The target is a bacterial GIY-YIG domain-containing protein.

Target sequence: MKDYYVYILLCNDGSYYTGMTSNMDARLWQHNNAYFPECYTASRLPLKLVYQTTFSDKYQAFDFEHRIKGWSRKKKQALISVDWNALSKVNN

Starting antibody Fv, numbered sequentially along each chain: VH: EVQLVESGGGLVQPGGSLRLSCAASGFTFSKYGMTWVRQAPGKGLEWVSYINAIGSKSYYADSVKGRFTISRDNSKNTLYLQMNSLRAEDTAVYYCARVTAGFDSMIPDVWGQGTLVTVSS VL: DIQMTQSPSSLSASVGDRVTITCQASQDVGDGLNWYQQKPGKAPKLLIYDADFLQTGVPSRFSGSGSGTDFTFTISSLQPEDIATYYCQQSFWPPWTFGQGTKVEIK

Modelled complex:
């Protein structure tokens, strides 16, 4: 079974970027090297991974990413604060 | 409607230069990465170059490194390919494409119709 | 560089047949594989991205599957307008590389 991730990056201006990928290491490389095709993160380096969660179903990951992408800053911050422990749970 | 239109192709002698343009319309050009892909007559597709949305990073196929330069002017919604030291093997139709991201792919999702470059004595 | 090997190079099938094209990467590309249709004199058209996501406006008879190194593209019921050359392409790592293409014809 392949894992799919939904993640949040903290940008240098304090804003958040929400994304999804099947390979976090490769995706972080893409963002950090300004290879990623969307403009948002390339102009806001450096970045910090502050949230990550795992799905076994690609479509569930897609649905979740689209849902949280529209959340307010406060909702995203709440998710990040709670999910320090959820990053640890990725191995469960 | 999202459109990409290439221009600047033509006949050139080996060692010569050409500059291709790709005019974008129907979308916010500065939000997207852009790529050039070429196709020699009767052959398959070959990636040439990629430039990110803000123009800060460019990537090239080994076959064109040092000879080709990709650039963009976001105020003019235009992508460019400067081709120097042209060789017969550079003969191809050159396509520009808009690039988005998926889970893992960089996705050339909208393509121009191409411009022909012929390098011949 | 990551080589993409398509099979077969060409095929001939009847209207209504299931058509299968395979693509093998020389290295793991995750789901970072796209499929394109190209008709003579035209630009490539994106059909499938990220191995199995159908691009908007593409008929549901087209599908993709696979991950890592082995990928499959399927036309469930071949139509006359599907005569074209089909390409796979990895864009997980630069340089982006295409398969050599598969020409699909109607018997």
């Amino acid at each position: 079974m392949k894992d799919y991730y939904v993640y949040i990056l903290l940008c240098n201006d304090g804003s958040y970027y929400t994304g999804m990928t099947s390979n976090m290491d490769a995706r972080l490389w893409q963002h950090n090297n300004a290879y990623f095709p969307e403009c948002y993160t390339a102009s806001r380096l450096p970045l910090k991974l502050v949230y990550q969660t795992t799905f076994s179903d690609k479509y569930q990951a897609f649905d979740f990413e689209h849902r949280i992408k529209g959340w307010s800053r406060k909702k995203k911050q709440a998710l990040i604060s709670v999910d320090w422990n959820a990053l640890s749970k990725v191995n469960n | 409607e999202v459109q990409l239109v290439e221009s600047g192709g033509g006949l050139v002698q080996p060692g010569g230069s050409l500059r291709l343009s790709c005019a974008a319309s129907g979308f916010t050009f500065s939000k997207y990465g852009m790529t050039w892909v070429r196709q020699a007559p009767g052959k398959g597709l070959e990636w040439v170059s990629y430039i990110n949305a803000i123009g800060s990073k460019s990537y090239y196929a080994d076959s064109v490194k040092g000879r080709f330069t990709i650039s963009r002017d976001n105020s003019k919604n235009t992508l460019y390919l400067q081709m120097n030291s042209l060789r017969a093997e550079d003969t191809a139709v050159y396509y520009c494409a808009r690039v988005t991201a998926g889970f893992d792919s960089m996705i050339p999702d909208v393509w121009g119709q191409g411009t022909l470059v012929t390098v011949s004595s | 560089d990551i080589q993409m090997t398509q099979s077969p190079s060409s095929l001939s099938a009847s209207v209504g047949d299931r058509v299968t094209i395979t693509c093998q990467a020389s290295q793991d590309v995750g789901d970072g594989l796209n499929w394109y249709q190209q008709k003579p004199g035209k630009a490539p058209k994106l059909l499938i991205y990220d191995a199995d996501f159908l691009q908007t406006g593409v008929p549901s008879r087209f599908s993709g599957s696979g991950s890592g190194t082995d990928f499959t593209f399927t036309i469930s019921s071949l139509q006359p307008e599907d005569i074209a050359t089909y390409y796979c392409q990895q864009s997980f790592w630069p340089p982006w590389t295409f398969g050599q293409g598969t020409k699909v014809e109607i018997k």

All structures and effects here are computed, so each outcome reflects a model's prediction and not a laboratory measurement.

## Trial 1: Light-chain 30 and 92

The first swaps are light-chain p.Gly30Tyr and p.Phe92Met. The glycine, in CDR-L1, only grazes target Lys2, while the phenylalanine, in CDR-L3, rests against target Asn23 and Ala26. The variant is predicted to bind more avidly than the starting design and becomes the parent, the design on which further swaps are made.

The new tyrosine lies against target Asn23 and hydrogen-bonds to it, while the methionine keeps only the Asn23 contact. Adding a polar ring where there was no side chain plausibly helps, although either swap could be responsible.

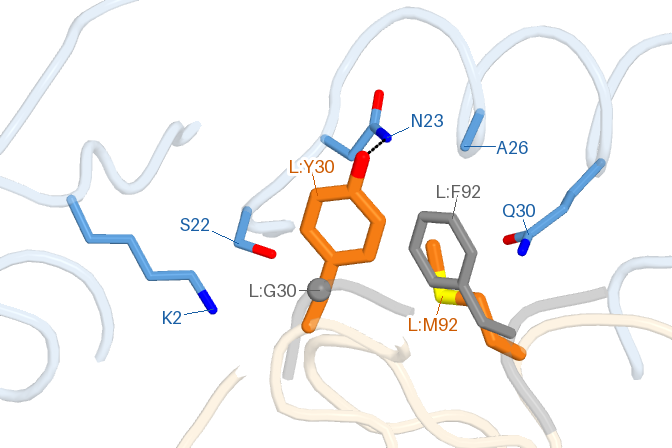
Light-chain p.Gly30Tyr and p.Phe92Met near target Lys2, Asn23 and Ala26, with old side chains gray, new ones orange and target residues blue. Each close-up shows one of several predicted models, with close polar atoms joined by dashes; the text counts only contacts that most of the models share.

## Trial 2: Heavy-chain 32 and 104

Heavy-chain p.Tyr32Val is paired with p.Asp104Gln. The CDR-H1 tyrosine hardly reaches target Pro37, whereas the CDR-H3 aspartate hydrogen-bonds to target Thr21 and Ser22. With these installed, the Fv is expected to be a far inferior binder, and the parent stays.

The model cannot place the variant reliably. Those hydrogen bonds may need a short carboxylate, or the tyrosine may support its own loop.

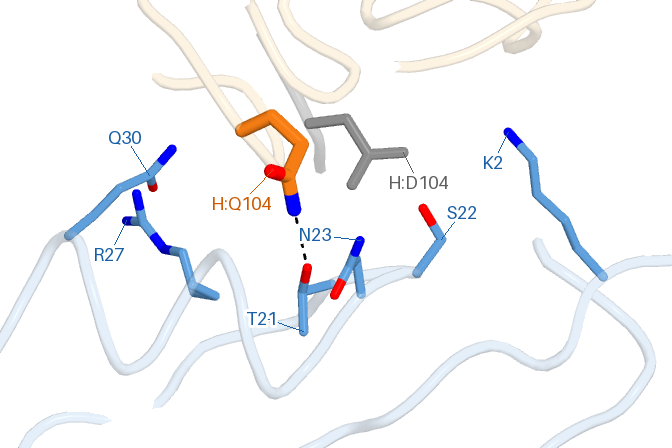
Heavy-chain p.Asp104Gln near target Thr21, Ser22 and Asn23.

## Trial 3: Heavy-chain 31 and 33

In CDR-H1, heavy-chain p.Lys31Arg and p.Gly33Leu replace residues that form backbone-to-backbone hydrogen bonds with target Cys39 and Pro37, respectively. Introducing them sharply decreases predicted affinity, so neither is kept.

The leucine retains the bond to target Pro37, but the arginine only skims Glu38 and Cys39. Heavy-chain Tyr50 and Asn52 also lose their bonds to the target backbone at Tyr35 and Ala34. Added bulk may disturb the close approach these bonds require.

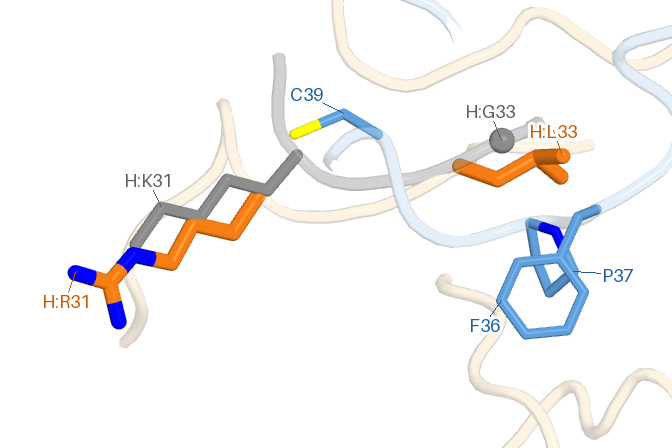
Heavy-chain p.Lys31Arg and p.Gly33Leu beside target Phe36, Pro37 and Cys39.

## Trial 4: Light-chain 50 and 53

Light-chain p.Asp50Arg and p.Phe53Pro both fall in CDR-L2. The aspartate's backbone hydrogen-bonds to target Lys58, and the phenylalanine lies against the helical target residues Lys58, Tyr59 and Phe62. The variant is expected to bind far less avidly than the parent and is dropped.

No dependable complex emerges. Arginine could repel the target lysine, while proline removes an aromatic surface and constrains the loop.

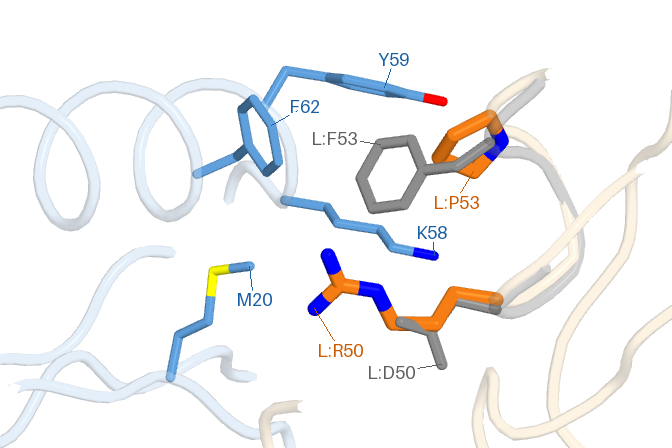
Light-chain p.Asp50Arg and p.Phe53Pro, overlaid on the parent's pose, near target Lys58, Tyr59 and Phe62.

## Trial 5: Heavy-chain 100 and 103

Heavy-chain p.Thr100Trp and p.Phe103Trp enlarge CDR-H3. The threonine just brushes target Pro37, while the phenylalanine nestles among target Tyr4, Met20, Thr21, Lys58, Ala61 and Phe62. With both installed, the Fv is predicted to be an inferior binder, and the parent stands.

Heavy-chain Trp100 remains peripheral. Heavy-chain Trp103 keeps the backbone bonds to target Thr21 and Arg27 but loses touch with Lys58 and Phe62, and heavy-chain Lys31 loses its bond to target Cys39. The larger ring may fit the pocket poorly, though its effect is not isolated.

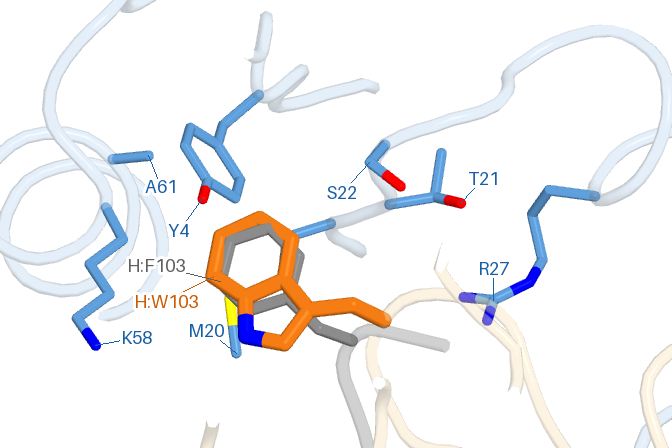
Heavy-chain p.Phe103Trp among target Tyr4, Met20, Thr21, Lys58 and Ala61.

## Trial 6: Heavy-chain 54 and 103

Heavy-chain p.Ile54Trp accompanies p.Phe103Ile. The CDR-H2 isoleucine leans on target Ala42 and Ser43, and the phenylalanine fills the pocket around target Met20. Introducing the pair leaves predicted affinity essentially unchanged, and the parent is retained.

The tryptophan touches only target Ser43. The new isoleucine meets target Met20, Thr21 and Lys58 and preserves the backbone bonds, while heavy-chain Asp104 gains a salt bridge to target Lys2. A smaller hydrophobic residue seems tolerable in the pocket, though gains elsewhere may mask a cost.

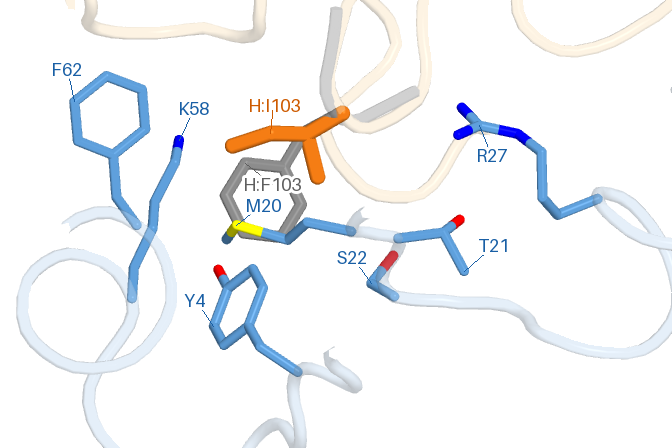
Heavy-chain p.Phe103Ile near target Met20, Thr21 and Lys58.

## Trial 7: Heavy-chain 54 and 99

Heavy-chain p.Ile54Pro again replaces the contact with target Ala42 and Ser43, while p.Val99Trp replaces a CDR-H3 residue seated against target Pro37. The variant is predicted to bind much less avidly than the parent and is set aside.

The proline reaches only target Ala42, and the tryptophan scarcely meets Pro37. Light-chain Ser91 and Trp96 lose hydrogen bonds to target Tyr35. Proline may distort CDR-H2, or tryptophan may be too large for the valine's place.

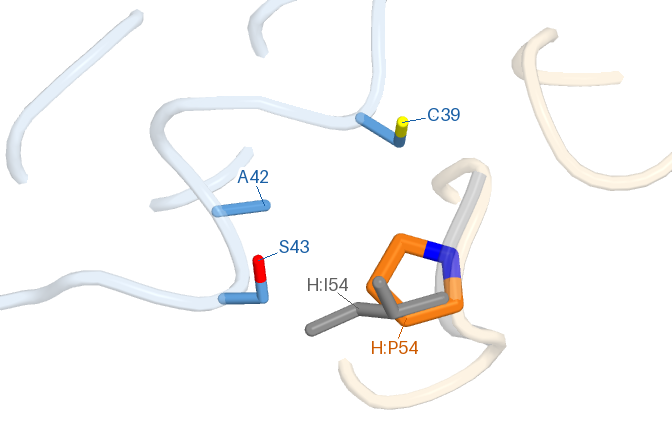
Heavy-chain p.Ile54Pro beside target Cys39, Ala42 and Ser43.

## Trial 8: Heavy-chain 101

Heavy-chain p.Ala101Ile alters a CDR-H3 residue tucked against target Phe36 and Pro37. With it installed, the Fv is expected to be a markedly inferior binder, so alanine stays.

The isoleucine keeps only the contact with target Pro37, and heavy-chain Lys31 parts from target Cys39. The site probably has room for a methyl group but not a branched side chain.

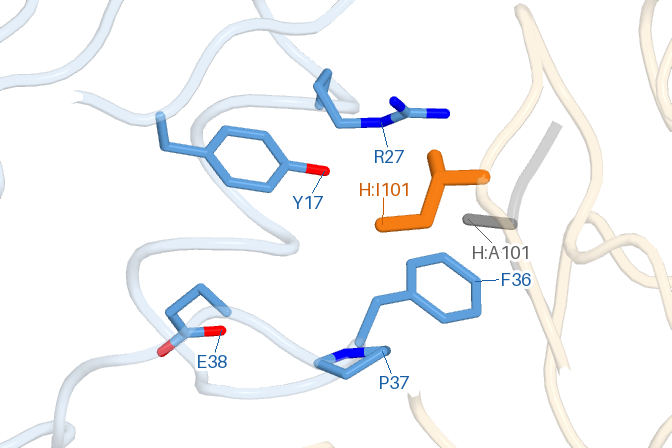
Heavy-chain p.Ala101Ile near target Phe36, Pro37 and Glu38.

## Trial 9: Heavy-chain 53 and light-chain 31

Heavy-chain p.Ala53Tyr is combined with light-chain p.Asp31Trp. The alanine abuts target Cys39, and the aspartate forms salt bridges with target Lys2 and Lys58 and a hydrogen bond with Tyr4. Introducing the swaps greatly decreases predicted affinity, and both are discarded.

The binding arrangement becomes uncertain. Crowding at target Cys39 and loss of the charge pairing are both plausible causes.

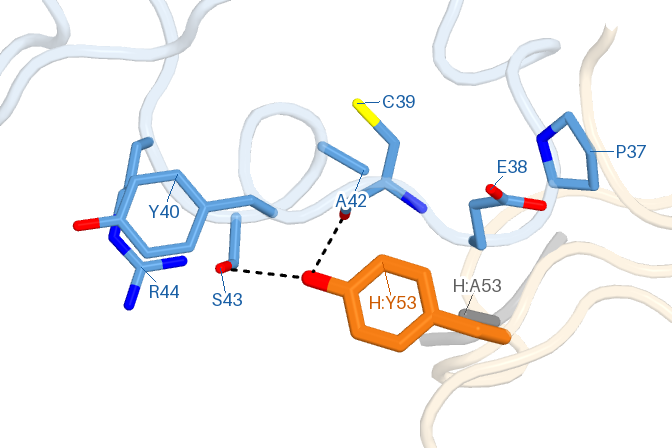
Heavy-chain p.Ala53Tyr near target Glu38, Cys39 and Ala42.

## Trial 10: Light-chain 91

Light-chain p.Ser91Lys changes a CDR-L3 residue whose backbone hydrogen-bonds to target Tyr35. The variant is expected to bind far less avidly than the parent, which remains in place.

The model finds no convincing placement. Lysine could make the same backbone bond, so the contacts do not explain the result. A long, charged side chain may disrupt the Fv's own packing.

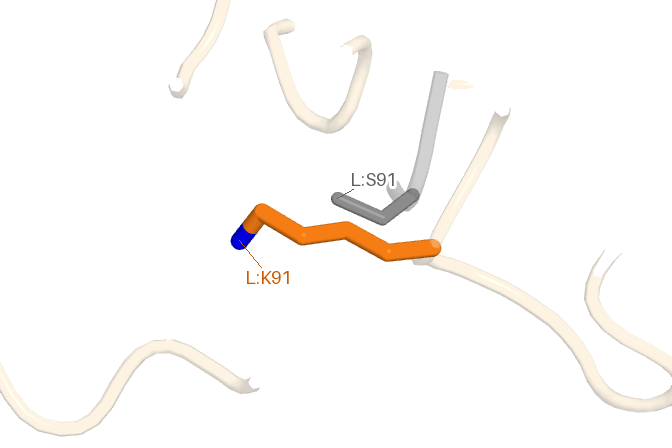
Light-chain p.Ser91Lys, with no target residue close enough to be drawn.

## Trial 11: Heavy-chain 100

Heavy-chain p.Thr100Arg revisits the threonine at the fringe of target Pro37. With it installed, the Fv is predicted to be an equivalent binder, and the swap is not adopted.

The arginine is just as peripheral, suggesting that this side chain contributes little. That makes heavy-chain position 103 the likelier, though unproven, source of the decline in trial 5.

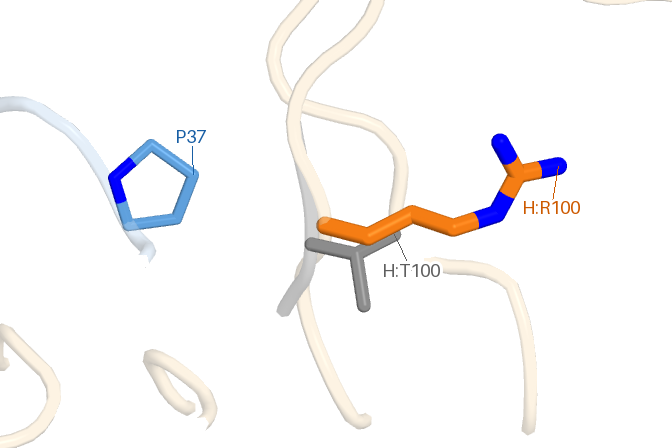
Heavy-chain p.Thr100Arg beside target Pro37.

## Trial 12: Light-chain 93

Light-chain p.Trp93Tyr replaces a CDR-L3 ring lying against target Ala26 and Trp29. Introducing it increases predicted affinity, and the variant becomes the parent.

The tyrosine trades those contacts for a hydrogen bond to target Asn23, which appears to suit a polar aromatic partner. Light-chain Ser91 loses its backbone bond to target Tyr35, so that bond seems dispensable.

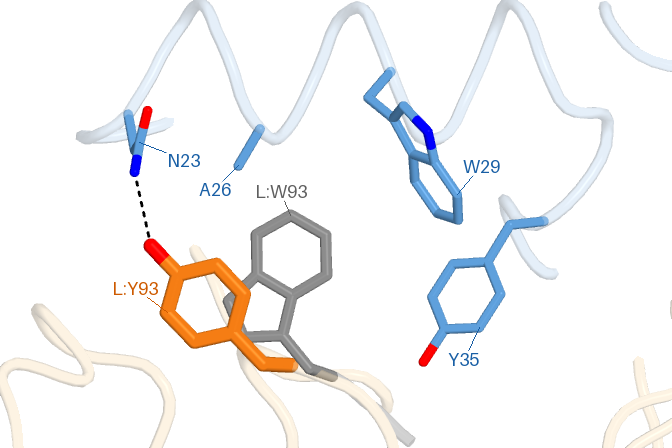
Light-chain p.Trp93Tyr near target Asn23, Ala26 and Trp29.

## Trial 13: Heavy-chain 33 and 102

Heavy-chain p.Gly33Asp and p.Gly102Asp replace glycines whose backbones hydrogen-bond to target Pro37 and Arg27, respectively. The variant is predicted to bind much less avidly than the parent and is not kept.

No reliable complex is modelled. Either site may lack room for a side chain, and nearby target Glu38 could repel an added carboxylate.

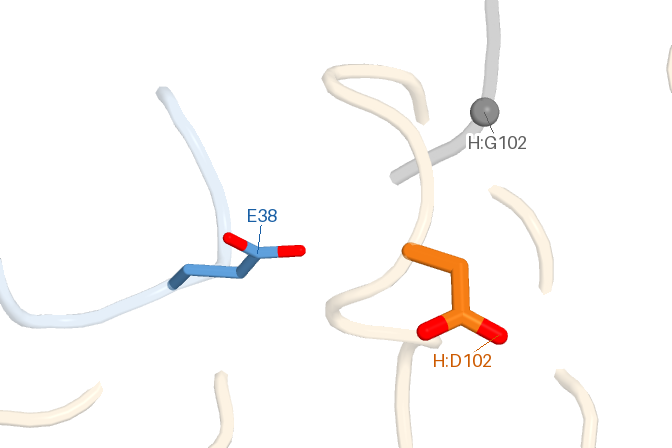
Heavy-chain p.Gly102Asp, overlaid on the parent's pose, near target Glu38.

## Trial 14: Heavy-chain 102 and 104

Heavy-chain p.Gly102Ala and p.Asp104Glu each add a carbon to CDR-H3, where the glycine bonds to target Arg27 and the aspartate to Thr21 and Ser22. With these installed, the Fv is expected to be a far inferior binder, and the parent holds.

The complex is again poorly defined, although the charge is preserved. Together with trials 2 and 13, this suggests that the loop needs a precise shape, but neither position is tested alone.

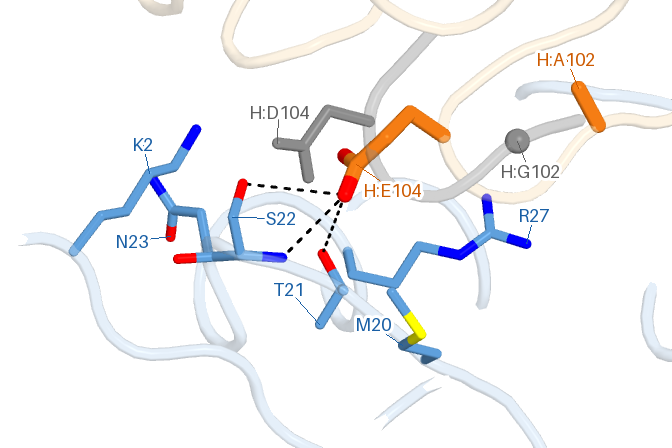
Heavy-chain p.Gly102Ala and p.Asp104Glu near target Thr21, Ser22 and Arg27.

## Trial 15: Heavy-chain 57 and 106

Heavy-chain p.Lys57Tyr joins p.Met106Tyr. The CDR-H2 lysine lightly touches target Asn33 and Ala34, and the CDR-H3 methionine lies against target Tyr35 and Pro37. Introducing the pair strongly decreases predicted affinity, so both are dropped.

Heavy-chain Tyr57 settles against target Ala34. Heavy-chain Tyr106 hydrogen-bonds to target Gln30 and meets Phe36 and Pro37, but leaves Tyr35. As in trial 8, heavy-chain Lys31 separates from target Cys39, suggesting that the new contacts come at the expense of overall fit.

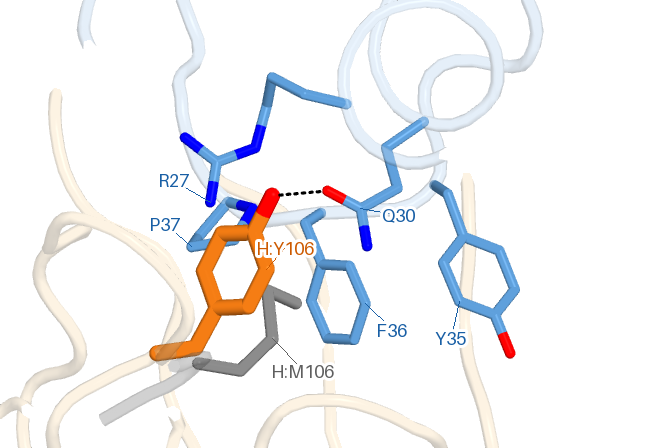
Heavy-chain p.Met106Tyr near target Gln30, Tyr35, Phe36 and Pro37.

## Trial 16: Heavy-chain 58 and light-chain 94

Heavy-chain p.Ser58Thr is paired with light-chain p.Pro94Phe. The CDR-H2 serine has no consistent target contact, while the CDR-L3 proline rests against target Tyr35. The variant is predicted to bind more avidly than the parent and replaces it.

The phenylalanine lies against target Tyr35, the threonine's backbone hydrogen-bonds to it, and heavy-chain Lys57 closes in on it too. Enclosing this ring more fully may outweigh the hydrogen bonds lost from light-chain Tyr30 to target Asn23 and from light-chain Trp96 to target Tyr35.

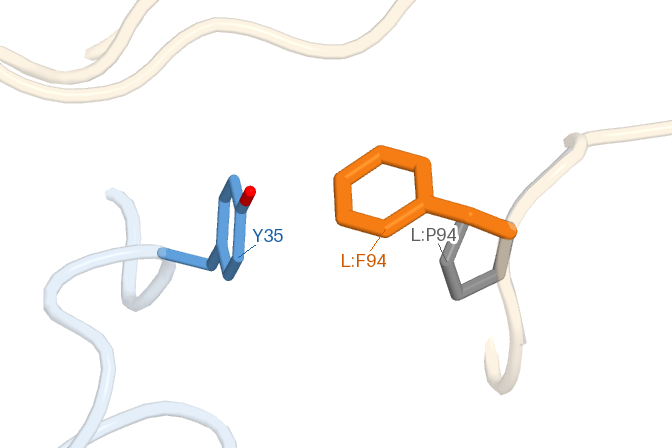
Light-chain p.Pro94Phe beside target Tyr35.

## Trial 17: Light-chain 94

Light-chain p.Phe94Ser removes the ring adjoining target Tyr35. With it installed, the Fv is expected to be an inferior binder, so phenylalanine stays.

The serine hardly reaches target Tyr35, and heavy-chain Lys57 also loses contact with that residue, although light-chain Trp96 regains its hydrogen bond. Nonpolar coverage appears to matter more than that bond. This supports a role for the phenylalanine but leaves the contribution of heavy-chain Thr58 unresolved.

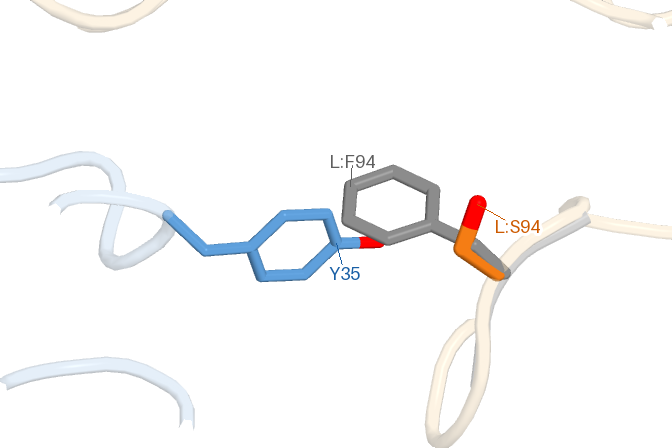
Light-chain p.Phe94Ser beside target Tyr35.

## What the target asks of a binder

The best design is the trial 16 variant, predicted to bind far more strongly than the starting Fv. It carries heavy-chain p.Ser58Thr and light-chain p.Gly30Tyr, p.Phe92Met, p.Trp93Tyr and p.Pro94Phe.

Final sequence: VH: EVQLVESGGGLVQPGGSLRLSCAASGFTFSKYGMTWVRQAPGKGLEWVSYINAIGSKTYYADSVKGRFTISRDNSKNTLYLQMNSLRAEDTAVYYCARVTAGFDSMIPDVWGQGTLVTVSS VL: DIQMTQSPSSLSASVGDRVTITCQASQDVYDGLNWYQQKPGKAPKLLIYDADFLQTGVPSRFSGSGSGTDFTFTISSLQPEDIATYYCQQSMYFPWTFGQGTKVEIK

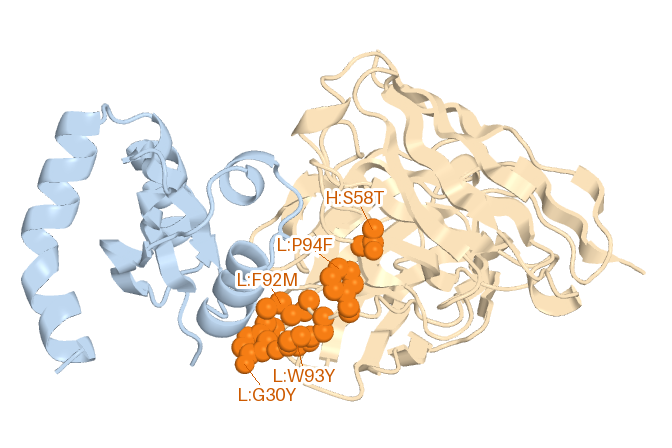
The final complex, with the target pale blue, the binder pale orange and side chains that differ from the start as orange spheres.

The predictions favor preserving the heavy-chain core while refining the light-chain contacts. Target Tyr35 suits a nonpolar neighbor such as light-chain Phe94, and target Asn23 suits tyrosines at light-chain positions 30 and 93. The pocket around target Met20 accepts phenylalanine, and apparently isoleucine, at heavy-chain 103, with Gly102 and Asp104 on either side bonding to target Arg27, Thr21 and Ser22. Target Lys2 and Lys58 pair with light-chain Asp31, Lys58 also pairs with light-chain Asp52, and light-chain Phe53 covers target Tyr59 and Phe62.

Along the target stretch from Phe36 to Cys39, the predictions favor small residues at heavy-chain 33, 53, 99 and 101 and an intact backbone bond from heavy-chain Lys31. They disfavor added bulk there, lysine at light-chain 91, serine at light-chain 94, and loss of the acidic residues facing the target's lysines. Only the cautions at heavy-chain 101 and light-chain 91 and 94 rest on single swaps, and the others are inferred from pairs.